# A helical minibinder against a DUF3996 protein

The target was a DUF3996 domain-containing protein from Bacteria candidate phyla.

Target sequence: MTKKLFILGIIMGLWAIPITAQERPSKDLSQDRTLGIGLQAPCAFSFRYWLTEGFGLELNGFVISIGNFTSGCVAGKVLLRLADTDVFDFYTIFEANIHIGEYWGGPSVGDIALKAGMELSVLPSLAINLEFGEALLFGPGGVSATPAVSLGLHYYFVRTPQPQPAE

Starting binder sequence: DEEEEYFKLRFSLILAFLKILMKIIKKLKEAGDDEEKKIKYAFKIFKLFFIYFLISLYVQYIYYYYKN

Backbone model:
Amino acid sequence: MTKKLFILGIIMGLWAIPITAQERPSKDLSQDRTLGIGLQAPCAFSFRYWLTEGFGLELNGFVISIGNFTSGCVAGKVLLRLADTDVFDFYTIFEANIHIGEYWGGPSVGDIALKAGMELSVLPSLAINLEFGEALLFGPGGVSATPAVSLGLHYYFVRTPQPQPAE
Amino acid sequence: DEEEEYFKLRFSLILAFLKILMKIIKKLKEAGDDEEKKIKYAFKIFKLFFIYFLISLYVQYIYYYYKN
Repeated sequence: MTKKLFILGIIMGLWAIPITAQERPSKDLSQDRTLGIGLQAPCAFSFRYWLTEGFGLELNGFVISIGNFTSGCVAGKVLLRLADTDVFDFYTIFEANIHIGEYWGGPSVGDIALKAGMELSVLPSLAINLEFGEALLFGPGGVSATPAVSLGLHYYFVRTPQPQPAE
Repeated sequence: DEEEEYFKLRFSLILAFLKILMKIIKKLKEAGDDEEKKIKYAFKIFKLFFIYFLISLYVQYIYYYYKN
């Protein structure tokens, strides 16, 4: 029973390869790398770094330890931008998440996910995003599949002037 | 038995989702440098993930509602 879910996880990961094969020409935004910090629910503090126009990495994490209660996570994401405009972009995410303690009250130890997201620039340096997909949860009882959603807010450090550079 | 039917349903849904995703990815790759088509198919992929998320959520809700 769980063998089919493991195979699906591998297939989900392998199908990200065709998306990554798309090359993007250099962009005249004068910023090939965009560094963002912020929040990404449910795995909280977020560090997002676009290495190229089409390829980015993200680290998420938090740990709360109060008395005998410990809850947290550490997640790594590969981001693949499919298309972009000056205001929003579309991307896909492959995510691995390690669960710490009683993550969301459950006994799970981690998950992997495949998602798609949209990021909207609400201010020159500030963007929100919404990501949807499916995750495979790993726990003591085996592997289960579950819907996944994530909502985030990132402040990007901008190195170049905006489209209308004004003082 | 009901658990087995649930896992079979989710497996079938994931396979159907992946088949549709591959078709749209093919069209996205065929768009090349056509910016309008790239945005069009990127948005279709985003919509596909969103629709699948809703279906996945509904199936999970129904299963656990009747289990409890």

All structures and binding changes described here were predicted by computation, and none was confirmed by measurement.

## Aromatic side chains on both helices

The first variant, Phe43Trp in binder helix 2, left predicted binding essentially unchanged. Both rings lay against target Phe90, and the larger indole found no new partner. The starting design remained the template, the best design so far and the basis for the next variant.

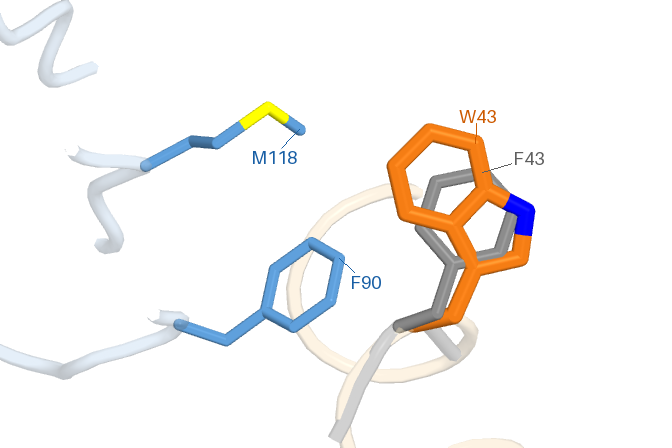
Phe43Trp near target Phe90 and Met118, with the old side chain gray, the new one orange and target residues blue. Only one of the repeated predictions is pictured each time, with dashes for its possible hydrogen bonds; a bond that most other predictions lack is treated as absent in the text.

Phe11Tyr, in helix 1, also made little difference to predicted affinity and was not kept. Phenylalanine had touched target Leu8, whereas tyrosine made no steady contact, suggesting that this interaction contributed little.

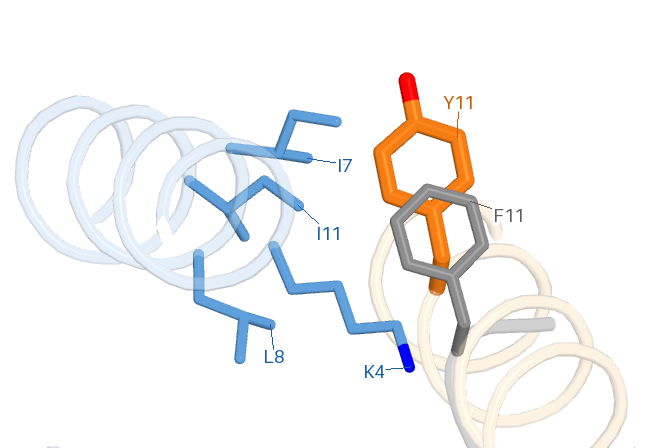
Phe11Tyr beside target Ile7, Leu8 and Ile11.

Phe49Val, in helix 2, was predicted to weaken binding greatly. The ring had covered target strand residues Leu114, Lys115 and Ala116, and with valine the binder could not be placed reliably. A short, branched side chain probably cannot span this patch, and valine is also a poor helix former.

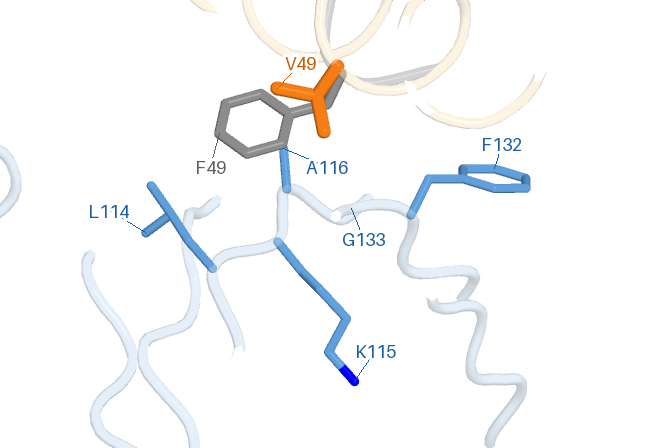
Phe49Val, laid onto the earlier pose, with target Leu114, Lys115 and Ala116.

## Around target Glu134 and Pro147

With Arg10Glu in helix 1, predicted affinity was far lower. Arginine had formed a salt bridge with target Glu134 and had both touched target Ala145 and hydrogen-bonded to its backbone. The variant gave no dependable binding geometry. Glutamate cannot donate that hydrogen bond, and it would probably repel Glu134.

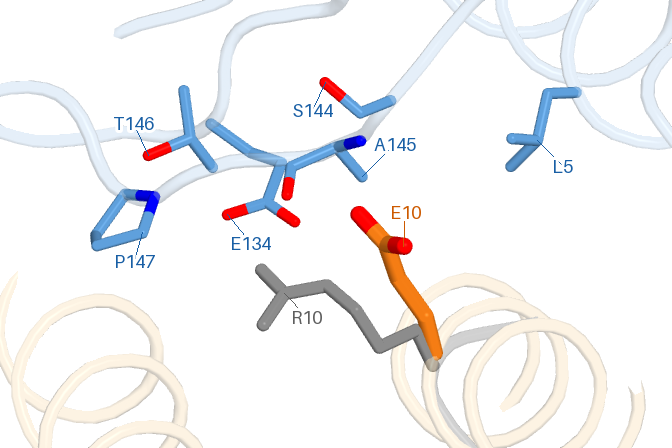
Arg10Glu, laid onto the earlier pose, near target Glu134 and Ala145.

The double mutation Phe11Leu/Leu57Ala improved predicted binding and became the template. In helix 1, binder residue 11 exchanged target Leu8 for target Ile11. In helix 2, alanine kept the contact that leucine had made with target Pro147. Binder Lys29 also reached target Gln22. The smaller side chains may have let the helices settle more comfortably, but neither mutation was tested alone.

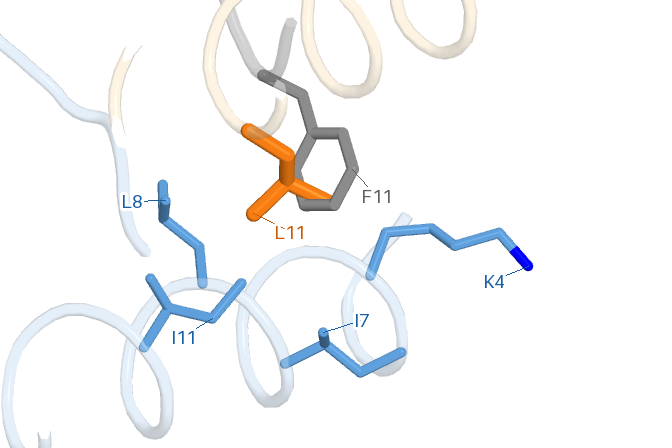
Phe11Leu with target Leu8 and Ile11.

## The target strands from Leu82 to Pro147

Predicted binding was sharply reduced by Leu21Ala/Phe49Trp. In helix 1, Leu21 had only grazed target Ile19, while alanine met target Trp15. Binder Trp49 kept target Leu114 and Ala116 but traded Lys115 and Phe132 for Trp15 and Gly133. Binder Phe7 gained target Leu136 and Ala145, and binder Ala57 left Pro147. The indole may have been too bulky to sit as phenylalanine had, although the loss could not be assigned to either mutation.

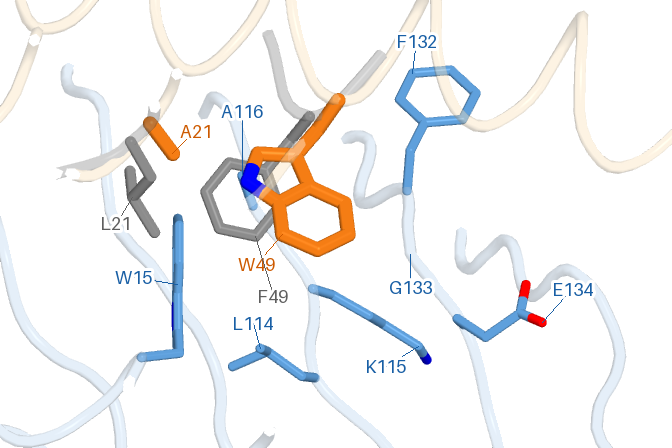
Leu21Ala/Phe49Trp with target Trp15, Leu114, Ala116 and Phe132.

Ile39Leu/Phe46Lys, both in helix 2, was likewise predicted to weaken binding severely, and no reliable complex emerged. Ile39 had rested on target loop residue Thr85, and Phe46 on target Phe90, Ala116, Gly117, Met118 and Phe132. Burying a charge in this largely nonpolar patch seemed the likelier problem, but the two mutations were not separated.

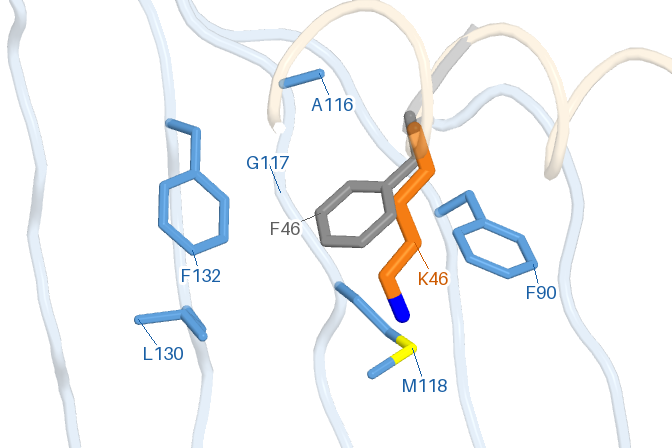
Phe46Lys, laid onto the earlier pose, among target Phe90, Met118 and Phe132.

For Ala42Ile, also in helix 2, predicted affinity was much lower. Alanine had fitted against target Leu82 and Phe90, whereas isoleucine kept only Leu82 and the binder shifted. Binder Phe53 gained target Gly133, but binder Leu18, Leu28 and Lys29 lost target Trp15, Leu82 and Gln22, respectively. The site apparently had room for a methyl group but not a branched side chain.

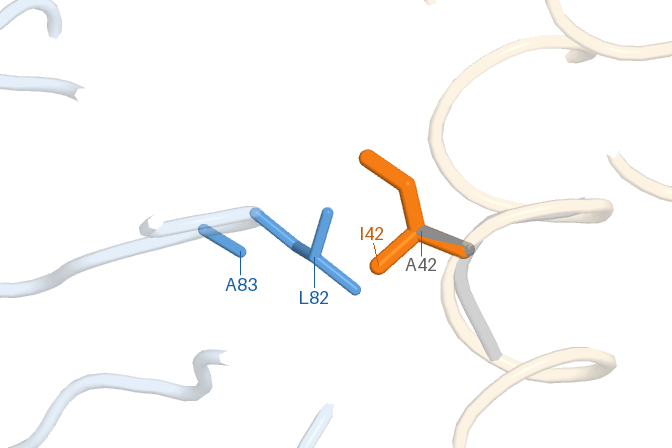
Ala42Ile near target Leu82 and Ala83, with the old binder laid onto the new pose.

Ala57Gly left predicted binding about the same. Glycine only brushed target Pro147, which alanine had contacted more fully, so the methyl group seemed to add little. The template retained alanine.

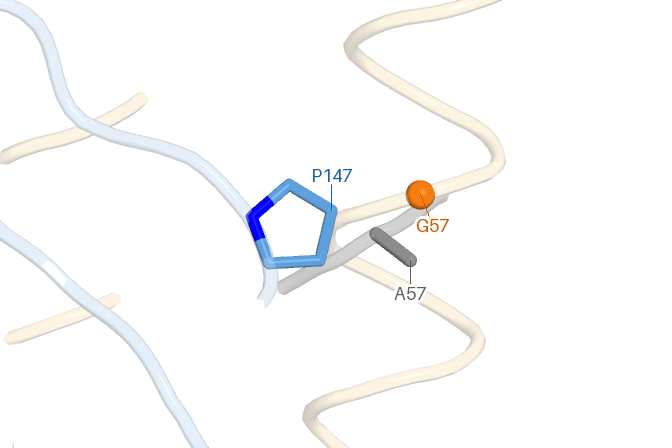
Ala57Gly opposite target Pro147.

A large drop in predicted affinity followed Phe46Ile. Isoleucine still reached target Phe90, Met118 and Phe132 but no longer covered Ala116 and Gly117. Binder Leu28 and Lys29 also lost target Leu82 and Gln22. Hydrophobicity alone was evidently insufficient: small target residues leave a shallow floor that a flat ring probably fills better.

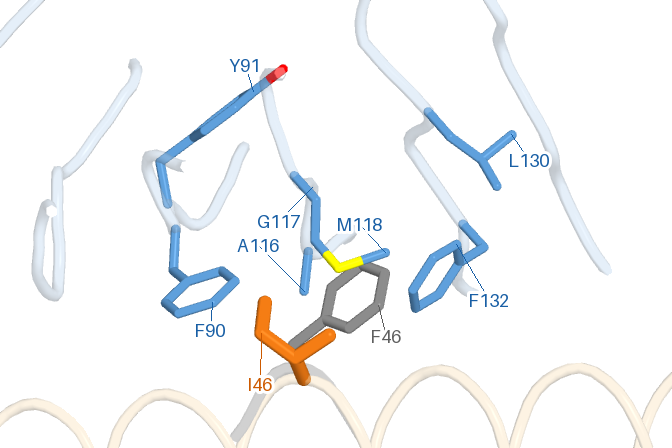
Phe46Ile with target Phe90, Ala116, Gly117, Met118 and Phe132.

Phe49Leu strongly reduced predicted binding. In the template, the ring contacted target Leu114, Lys115, Ala116 and Phe132; with leucine, the binder's placement was uncertain. Leucine suits helices well, so helix propensity could not explain both this result and valine's. Together with the tryptophan variant, they pointed to a preference for phenylalanine's size and shape.

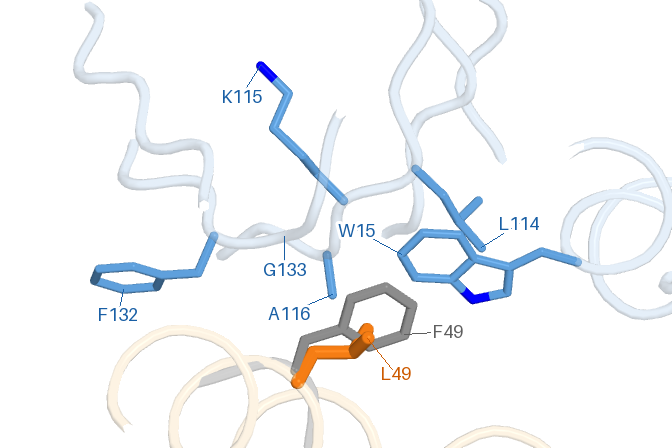
Phe49Leu, laid onto the earlier pose, with target Leu114, Lys115, Ala116 and Phe132.

## Helix 1, the target's N-terminal segment and Leu82

Tyr6His/Phe7Leu was predicted to weaken binding substantially. Binder residue 6 had no steady contact before or after. Phe7 had spanned target Lys4, Leu5 and Leu8, while leucine retained only Lys4. Binder Gln60 lost its hydrogen bond to target Thr146, although binder Lys38 was no longer near the similarly charged target Arg24. Reduced packing at position 7 was a plausible cause, but its effect was not isolated.

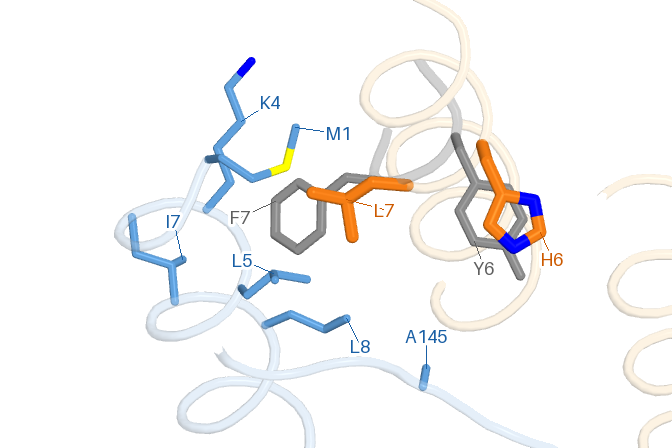
Tyr6His/Phe7Leu near target Lys4, Leu5 and Leu8.

With Ile14Phe, predicted affinity was higher, and this variant became the template. Isoleucine had made only glancing contacts with target Leu8, Ile11 and Glu134. Phenylalanine instead packed against Leu14 in the target's helix. The binder shifted, and its Leu18 and Lys29 lost target Trp15 and Gln22. One well-seated nonpolar contact may have outweighed several marginal ones.

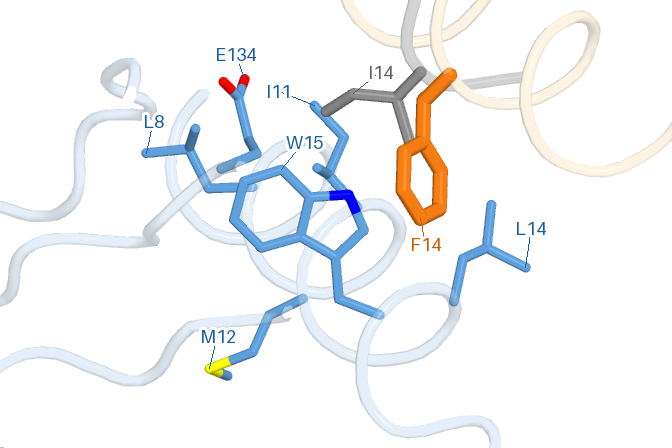
Ile14Phe with target Leu8, Ile11, Leu14 and Glu134.

Phe14Leu reduced predicted binding. The binder shifted again, and its new leucine touched target Leu8 and Met12 rather than target Leu14. Like isoleucine, it may have lacked the reach or flat face needed for that contact.

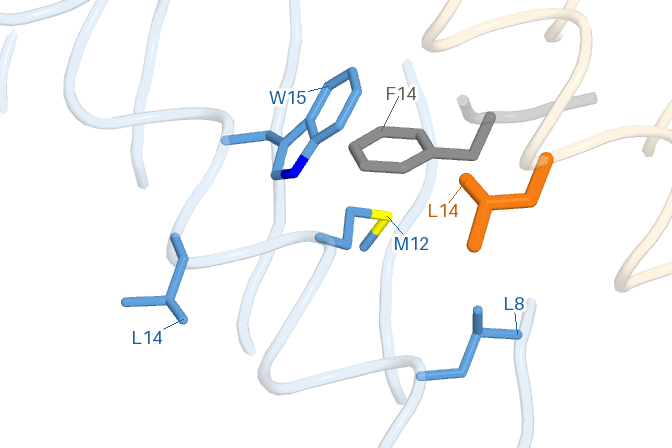
Phe14Leu with target Leu8, Met12 and Leu14.

Predicted affinity was far lower for Leu28Tyr/Lys44Glu. Binder Leu28 had packed against target Leu82, but tyrosine lay on target Thr85, and the binder adopted a different pose. Residue 44, in helix 2, had no steady target contact in either form. Tyrosine may have been too large beside Leu82, though an indirect effect of the charge reversal remained possible.

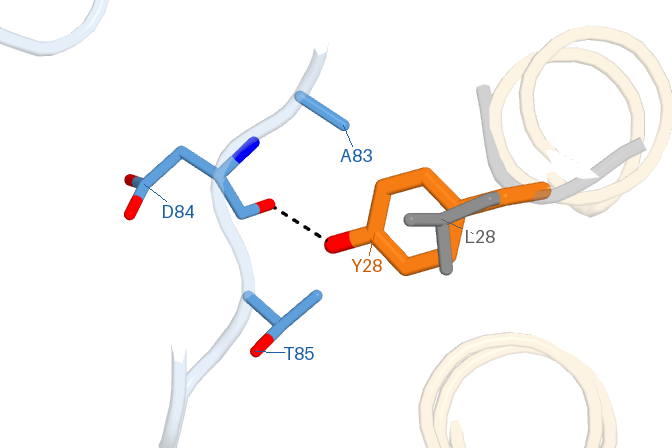
Leu28Tyr near target Ala83, Asp84 and Thr85, with the old binder laid onto the new pose.

Phe14His/Leu28Met was predicted to weaken binding. Histidine contacted target Ile11 instead of target Leu14, while methionine preserved the contact with target Leu82. Binder Phe7 and Ile25 gained target Lys4 and Pro18, but binder Arg10 no longer packed against Ala145. A smaller, more polar ring may suit this nonpolar surface less well, although methionine could have contributed.

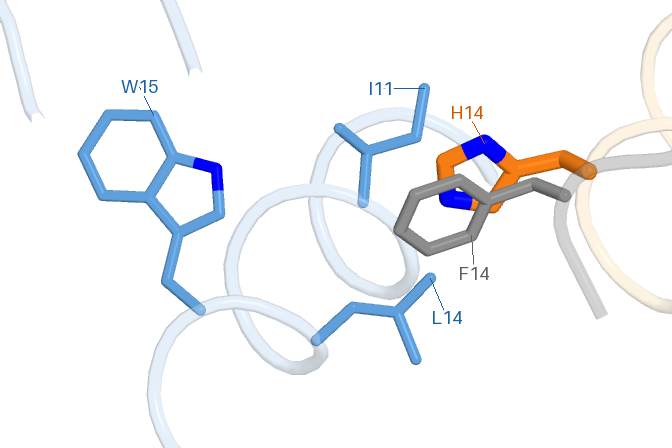
Phe14His with target Ile11, Leu14 and Trp15.

## The complete interface

The best design carried Phe11Leu/Ile14Phe/Leu57Ala. Its predicted binding was greatly improved over the start, and its interface was modelled with confidence.

Final binder sequence: DEEEEYFKLRLSLFLAFLKILMKIIKKLKEAGDDEEKKIKYAFKIFKLFFIYFLISAYVQYIYYYYKN

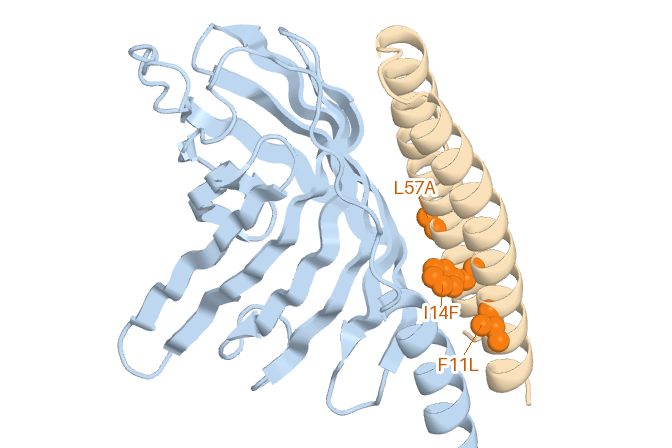
The final complex, with the target pale blue, the binder pale orange and side chains that differ from the start as orange spheres.

## What the target favors

The predictions favored an aromatic face on binder helix 2 lying across the target's strands. Phe46 covered target Phe90, Ala116, Gly117, Met118 and Phe132, while Phe49 covered Leu114 through Ala116. Every variant that replaced either ring was predicted to bind far more weakly. Beside them, position 42 favored a small alanine against target Leu82 and Phe90. Binder Phe50 and Phe53 extended the face toward target Phe132 and Pro147, and Ser56 and Gln60 hydrogen-bonded to target Glu134 and Thr146, but these four were never varied.

On helix 1, the predictions favored Arg10 paired with target Glu134 and phenylalanine at position 14 against target Leu14. Keeping Phe7 and Leu28 also looked prudent, though that evidence came only from double mutations. Binder positions 11, 43 and 57 were more tolerant.

The changes to avoid, according to the predictions, were a negative charge at position 10, branched bulk at position 42, and aliphatic substitutes for phenylalanine at positions 14, 46 and 49.